The site on this bacterial PadR family transcriptional regulator poses a problem of mixed chemistry. Small nonpolar and aromatic residues lie among arginines, a lysine and an aspartate, so a binder has to cover a greasy surface while accommodating the charges around it.

The target's sequence is: MPKGDFLGEFELFVLLALVHLGEDAYGVTIRQEIERRTDRAVAIGAVYATLARLQDKGLVRHAISEPQPIQGGRARKCFTLTPAGDRALAHTTGMLARMMHGWRPRTQPR

The starting design, a helical minibinder of 63 residues, is: DDDDEEEEIFDAIFDLVERNRDNPDIYAAAMAALDDDDDESALSSARRIFYDYDLDIYRRLFA

Computed backbone of the complex, before any changes:
């Protein structure tokens, strides 16, 4: 875990999307996973900018996957967490869970 | 479709960023294109970046 670094909200969303997608995580699927789970509009460029920043921090890595047999199919850059990425995610979500302990939203079902 | 074509362009910009971490002009231009929320502006920037810095990719994506 890099000392003193916090994951930004969108960085956290990208890392969690990678967890959910497994080996199928590339720009389009990452965007779609975040949009589906958060109802937040997400630009593909923002996903790639965030992936570049996460890679600079050593939290993600990528590999080229086989093209799908669809018209215009091409090899995709697929992203996964590094061991440091796993630790950063666990650290941030652990802190969030501790801060959320005992809080219930007033506008949600009881 | 449009998402797939757009993704291909931004994936290629990501490669350019990765290859040129030590060139601040290329890195800044490529990161600015990735962060641009305006599709026309982002695509125009991508076209210019590849014309200037990677003519083989320019020919493949925009020619």
């Amino acid at each position: 875990m890099p000392k003193g670094d916090f994951l930004g909200e969108f960085e956290l969303f990208v890392l969690l999307a990678l967890v959910h997608l497994g080996e199928d995580a590339y720009g389009v699927t990452i965007r779609q996973e975040i949009e589906r789970r958060t109802d937040r509009a997400v630009a593909i460029g923002a996903v790639y900018a965030t992936l570049a920043r996460l890679q600079d921090k050593g939290l993600v890595r990528h590999a080229i996957s086989e093209p799908q047999p669809i018209q215009g199919g091409r090899a995709r850059k697929c992203f996964t967490l590094t061991p440091a990425g796993d630790r950063a995610l666990a650290h941030t979500t652990g802190m969030l869970a501790r801060m959320m302990h005992g809080w219930r939203p007033r506008t949600q079902p009881r | 479709d449009d998402d797939d074509e757009e993704e291909e362009i931004f994936d290629a910009i990501f490669d350019l960023v990765e290859r040129n971490r030590d060139n601040p002009d290329i890195y800044a231009a490529a990161m600015a294109a990735l962060d641009d929320d305006d599709d026309e502006s982002a695509l125009s920037s991508a076209r210019r970046i590849f014309y200037d810095y990677d003519l083989d990719i320019y020919r493949r994506l925009f020619a």

All structures and binding effects described here are predicted by computation, and none has been measured.

At the outset, the binder's first helix sets D3, D4, E7, E8, D11 and D15 against the target's basic R31, R74, R76 and K77, while its F10 and F14 both meet target Y48. The second helix reaches target A49, R53 and D56. Each new design changes binder residues in the template, meaning the best design so far, and is compared with it.

The first design combines D3Q, E7V, D11I and D35Y, and scores far below the template. Every change removes a carboxylate, and with it go salt bridges: position 3 to target R31, 7 to R74 and R76, 11 to K77, and 35 to R53. The nonpolar contacts that remain probably cannot compensate, though the cost cannot be assigned to any single change.

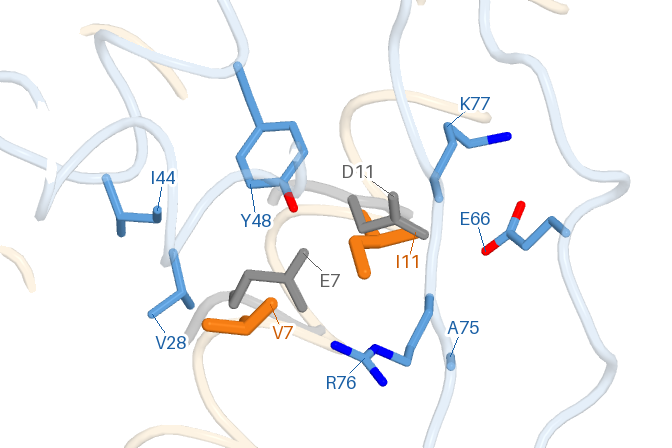
E7V and D11I near target V28, Y48, R76 and K77, with old side chains in gray, new ones in orange and target residues in blue. Throughout, dashed lines are the polar contacts of just the one model drawn; the description keeps to bonds found in a majority of the models.

With D3E, E18M, A28N and L34M, the design comes out ahead in the prediction and becomes the template. The longer E3 keeps the bridge to target R31 and also reaches V28 and Q32. M18 trades hydrogen bonds to target Q55 and H62 for packing against A52 and Q55. M34 adds contact with target G45 and a backbone hydrogen bond with A46, while N28 has no lasting partner. Broader coverage is a plausible reason for the shared gain.

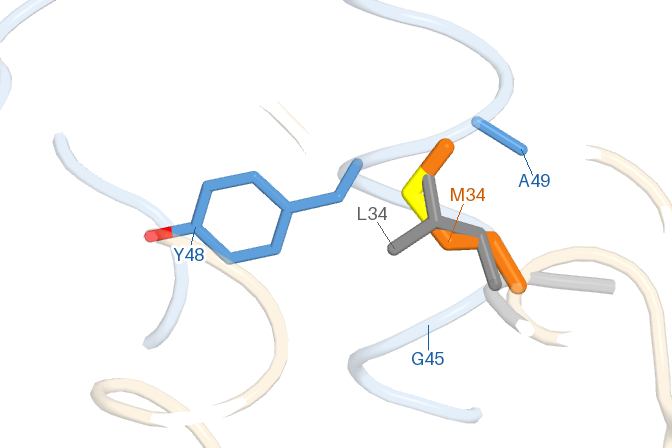
L34M beside target G45, Y48 and A49.

D1S, E5R, R21K and D52R together are superior by the score and are carried forward. K21 pairs with target D56 just as the arginine did, and the other positions make no persistent contact before or after. The contacts do not explain the gain, although reduced repulsion within this very acidic binder could contribute.

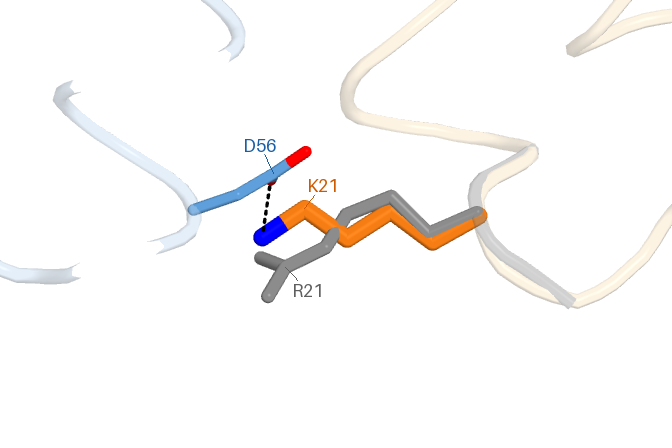
R21K opposite target D56.

A design carrying F14W and M34N is expected to be a much weaker binder. The tryptophan occupies the phenylalanine's patch around target Y48, L51 and F79. N34 gives up methionine's packing against target G45, Y48 and A49, instead touching A46 and bonding to the backbone of A43. The whole binder shifts, breaking the bridges from E3 to target R31 and from E7 to target R74. Either added bulk or lost packing could have unseated it.

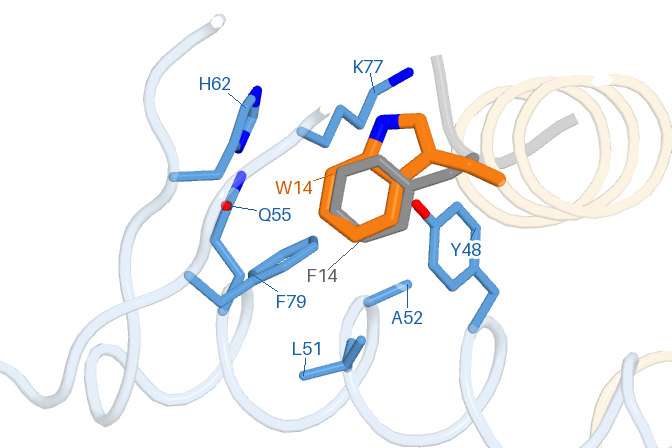
F14W among target Y48, L51, A52, H62 and F79.

The pair D25E and I57S scores about level with the template and is not kept. These positions, in the second and fourth helices, form no regular contact with the target in either version, which fits the neutral result.

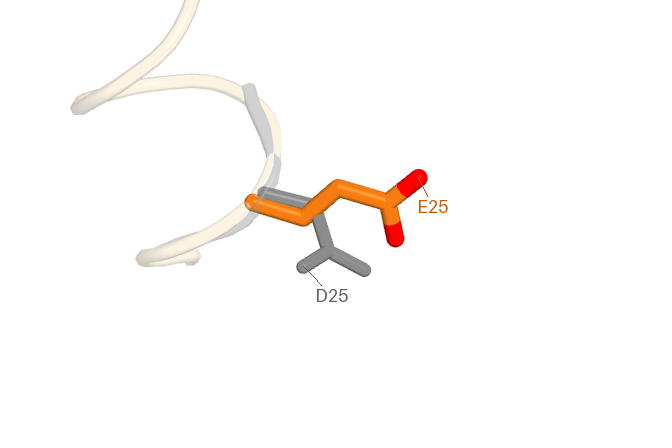
D25E, with no target residue near enough to draw.

Next, E6V, D11Y, M18Y and Y27H come out behind in the prediction. Y11 gains contacts with target F79 and H62 but forfeits the bridge to K77, and H27 loses the hydrogen bond to target D56. Y18 lies against target H62 in place of A52, while position 6 still only grazes target I44. The unchanged E7 also loses its bridges to target R74 and R76, so the new aromatic contacts appear to be a poor trade for charge pairing.

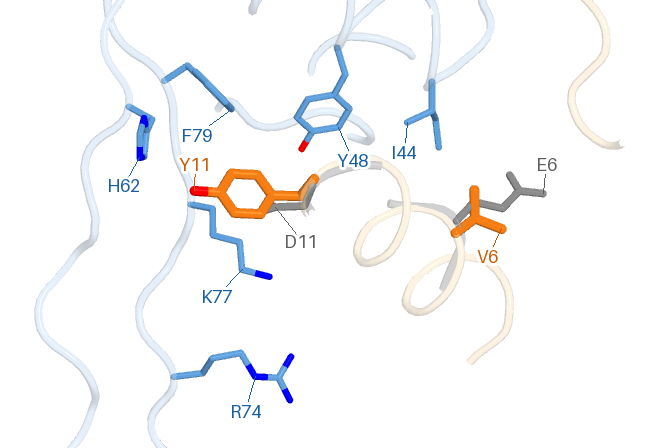
D11Y and E6V with target I44, Y48, H62, K77 and F79.

The combination of E3N, D15E, D35Y and D39K is computed to be unfavorable. E15 preserves the bridge to target K77, but N3 only brushes target V28 and R31, and Y35 replaces the bridge to target R53 with a hydrogen bond and packing against A49. K39 loses a faint contact with target A43. Removing negative charge beside a basic surface is the likely cost.

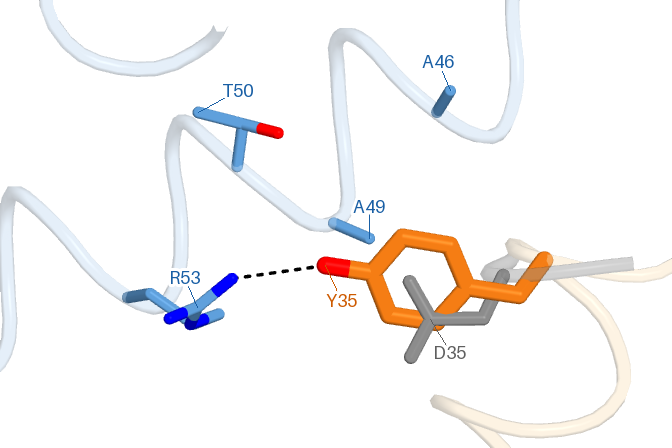
D35Y near target A46, A49, T50 and R53.

F10M, F14S, D37A and D39E give a design that is far inferior by the score. M10 retains the ring's partners, target I44, G45 and Y48, and positions 37 and 39 have little contact to lose. The conspicuous loss is at 14, where serine touches target Y48 and bonds to K77 but no longer reaches L51, A52, H62 or F79. Uncovering that patch probably matters most.

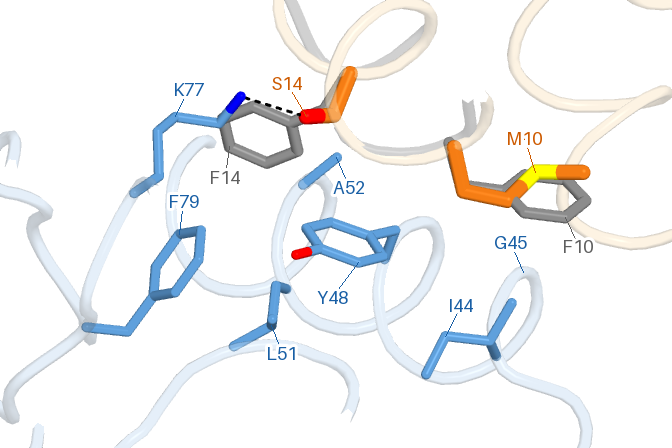
F14S and F10M against target I44, G45, Y48, L51 and F79.

A design with E3Q, F10W, D11P and D35S falls far behind in the prediction. W10 touches the same residues as F10, but the salt bridges from positions 3, 11 and 35 to target R31, K77 and R53 all disappear. Proline also lacks the amide hydrogen that a helical backbone uses, so it may distort the first helix. These losses obscure whether tryptophan is acceptable at 10.

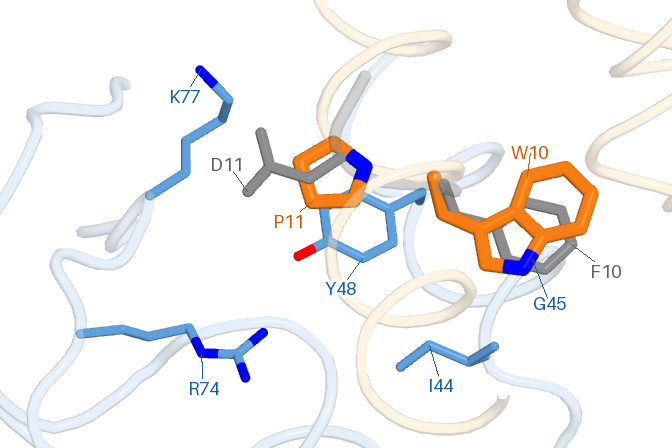
F10W and D11P with target I44, G45, Y48 and K77.

E7S, E8N, F14K and M34Q together score far below the template. The binder can no longer be placed reliably on the target, so its new contacts are unknown. Previously, E7 bridged target R74 and R76, E8 leaned on target R74, and F14 and M34 covered the surface around target Y48. Stripping charged and nonpolar anchors at once plausibly leaves too little to define a position.

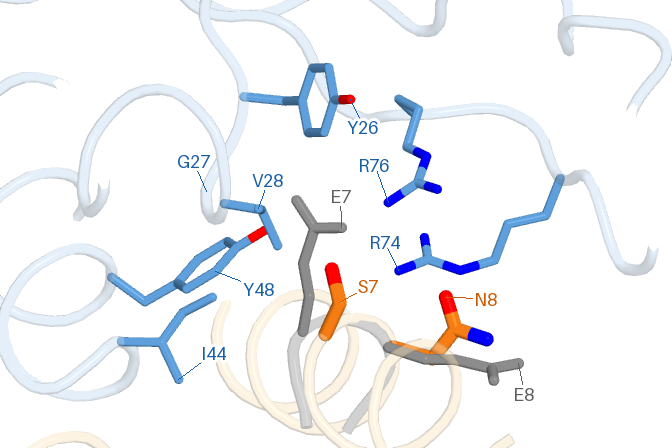
E7S and E8N, laid onto the template's pose, near target V28, Y48, R74 and R76.

R19E with S41R is expected to give a stronger binder, and this design becomes the template. Neither position holds a contact with the target, yet the interface rearranges. Binder D11 gains a hydrogen bond to target Y48 and a bridge to R74, and E7 now rests against target R74. In exchange, D4 loses its bridge to target R76, and E7 its contacts with target Y26 and G27. The benefit seems indirect, and its cause is unclear.

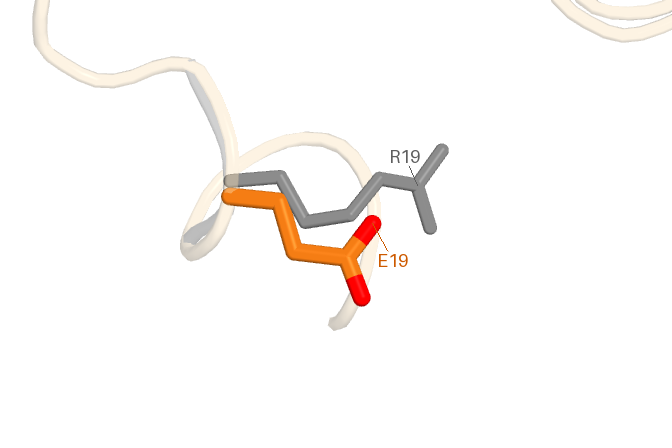
R19E, with no target residue within drawing range.

The set E8Q, F10S, F14H and D39N is computed to be strongly unfavorable. Q8 still touches target R74, but S10 loses target I44 and G45. H14 bonds to target K77 while giving up L51, Q55 and H62. N39 drops the contacts that D39 makes in this template with target A43 and the backbone of I44. Smaller, more polar replacements for both phenylalanines probably cover the nonpolar surface poorly.

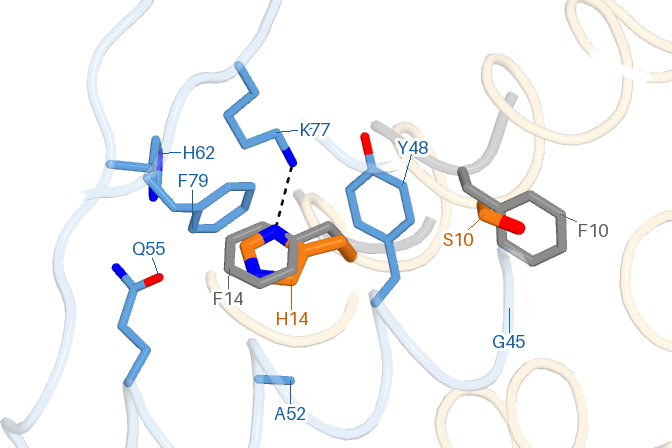
F14H and F10S with target G45, Y48, A52, K77 and F79.

E3D, M18R, D35E and S45A yield a design that is inferior by the score. D3 keeps the bridge to target R31 but loses Q32, and R18 leaves target A52 and Q55 for H62. E35 still pairs with target R53, and binder position 45 stays out of contact. Binder D11, Y27 and D39 also lose hydrogen bonds, so several modest losses may add up.

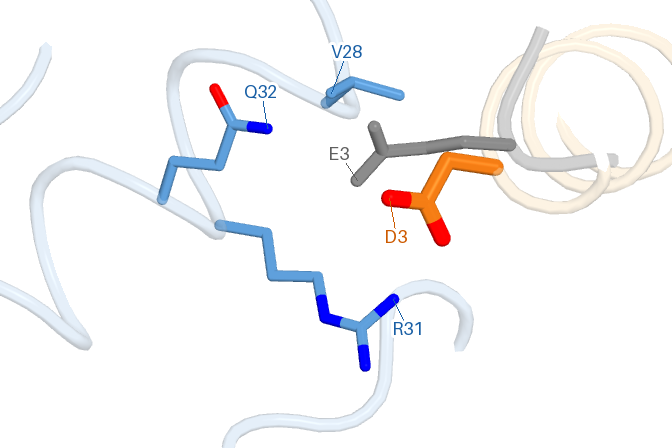
E3D beside target V28, R31 and Q32.

With D11E, F14W, D35M and D37Y, the design comes out far behind in the prediction. E11 keeps most of the aspartate's contacts but not its hydrogen bond to target Y48. W14 bonds to that tyrosine's backbone and loses target L51. M35 touches target R53 without pairing with its charge, and Y37 only skims the surface. Binder E3 and D4 lose hydrogen bonds too, hinting that the larger side chains disturb how the first helix sits.

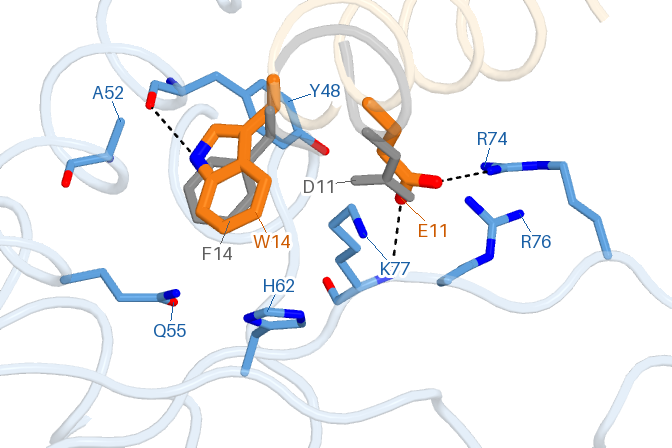
F14W and D11E among target Y48, A52, H62, R74 and K77.

E3D, M18L, D35E and Y51R leave the score essentially unchanged, and the template stays. D3 retains only target V28, L18 makes glancing contact with target Q55 and H62, E35 holds target R53, and binder R51 has no stable partner. The bridge to target R31 thus looks dispensable here. Because E3D and D35E also accompanied M18R and S45A, that earlier loss more likely involves those two, with the interface arginine the stronger suspect.

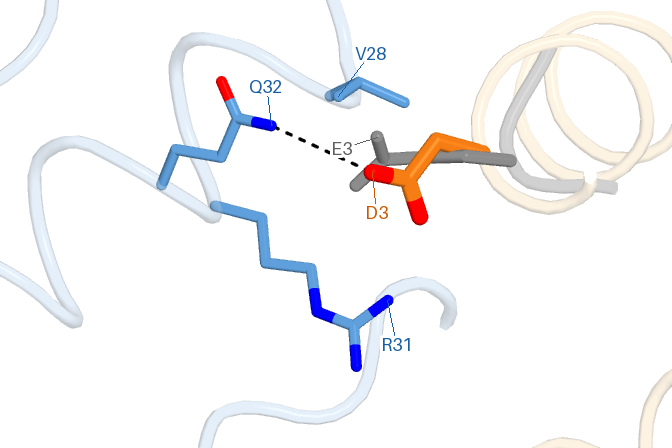
E3D and the neighboring target residues V28, R31 and Q32.

A design with E7D and D36W is expected to be a weaker binder. D7 still bridges target R74 and R76, but exchanges a backbone bond with V28 for a hydrogen bond to Y48. Binder D11 loses its hydrogen bond to target Y48 and its bridge to R74, pairing with K77 instead. W36, in a loop, hardly meets the target. The shorter acid may reorganize this polar network unfavorably, though its effect is not isolated.

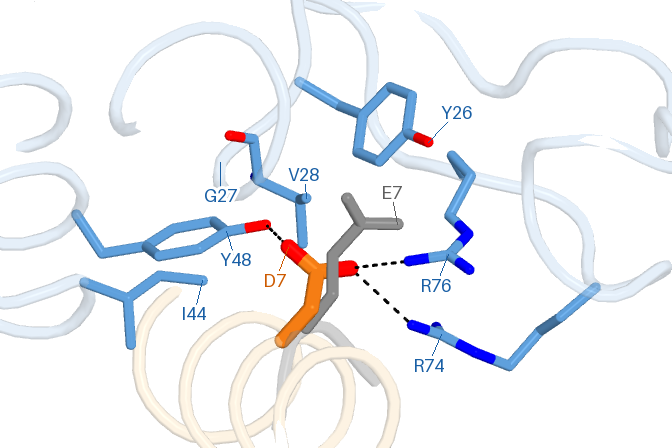
E7D near target V28, Y48, R74 and R76.

D4Q, E7M, E8W and F14W are together far inferior by the score. Q4 lets go of target R74, and M7 touches target V28 and R76 without a salt bridge. W8 and W14 keep their predecessors' partners, but binder D11 also loses its bridge to target R74. The dismantled charge network is a likely cause, with the bulk at 14 possibly adding to it.

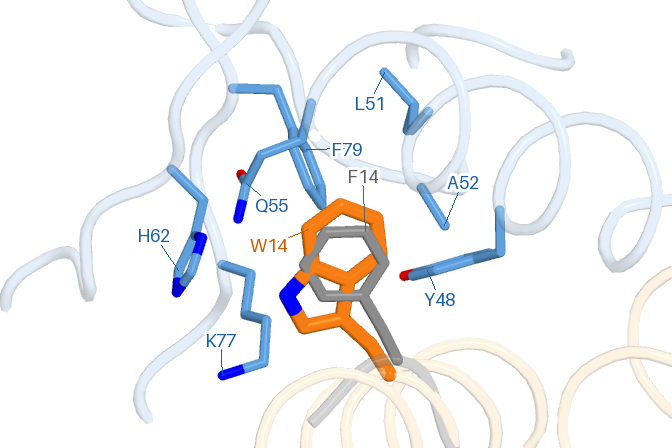
F14W surrounded by target Y48, L51, Q55, H62, K77 and F79.

The pair F14K and M18F scores far below the template. K14 lies along target Y48, A52 and F79 and bonds to H62, but loses L51, Q55 and K77. F18 keeps target Q55 and loses A52. A flexible cation is probably a poor substitute for a flat ring in a largely nonpolar patch bordered by the target's own lysine.

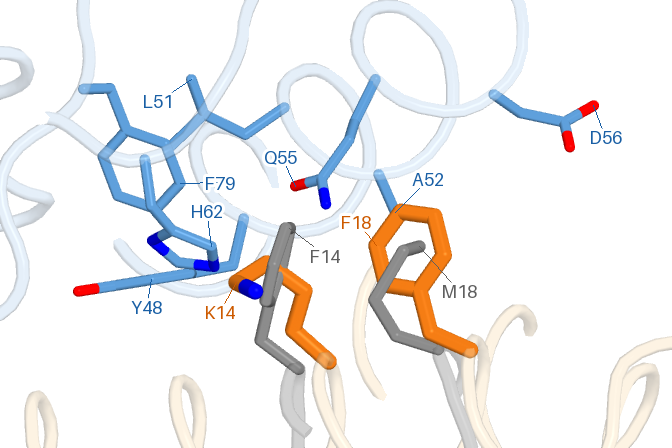
F14K and M18F with target Y48, L51, A52, Q55, H62 and F79.

The best design overall is the template reached with R19E and S41R, which also carries D1S, D3E, E5R, E18M, R21K, A28N, L34M and D52R. It scores far above the starting design, and its interface is predicted with confidence.

Its sequence is: SDEDREEEIFDAIFDLVMENKDNPDIYNAAMAAMDDDDDERALSSARRIFYRYDLDIYRRLFA

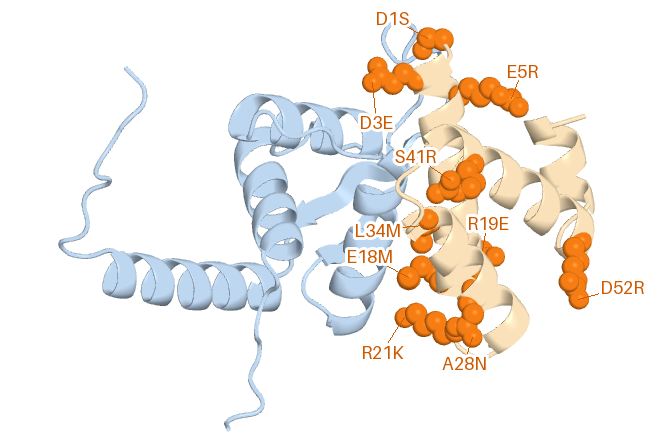
The whole complex, with the target in pale blue, the binder in pale orange and the side chains that differ from the start as orange spheres.

The predictions favor a binder whose first helix offers a nonpolar center alongside a run of acids. F10 covers target I44, G45 and Y48, and F14 fills the patch around target L51, A52 and F79. Every design replacing F14, whether with something larger, smaller or charged, scores far lower, though each carries other changes too. Among the acids, E7 and D11 appear central, engaging target R74, R76, Y48 and K77 with support from binder D4 and D15. Positions 3 and 35, facing target R31 and R53, seem to accept either acid.

Around that center, the predictions favor flexible nonpolar side chains: methionine at 34, and methionine or perhaps leucine at 18. A basic residue at 21 complements target D56. Positions away from the interface are also worth varying, since they can raise the score without touching the target. The changes to avoid are neutralizing the acids that face the basic residues, placing proline within the first helix, and trading the central nonpolar side chains for polar ones.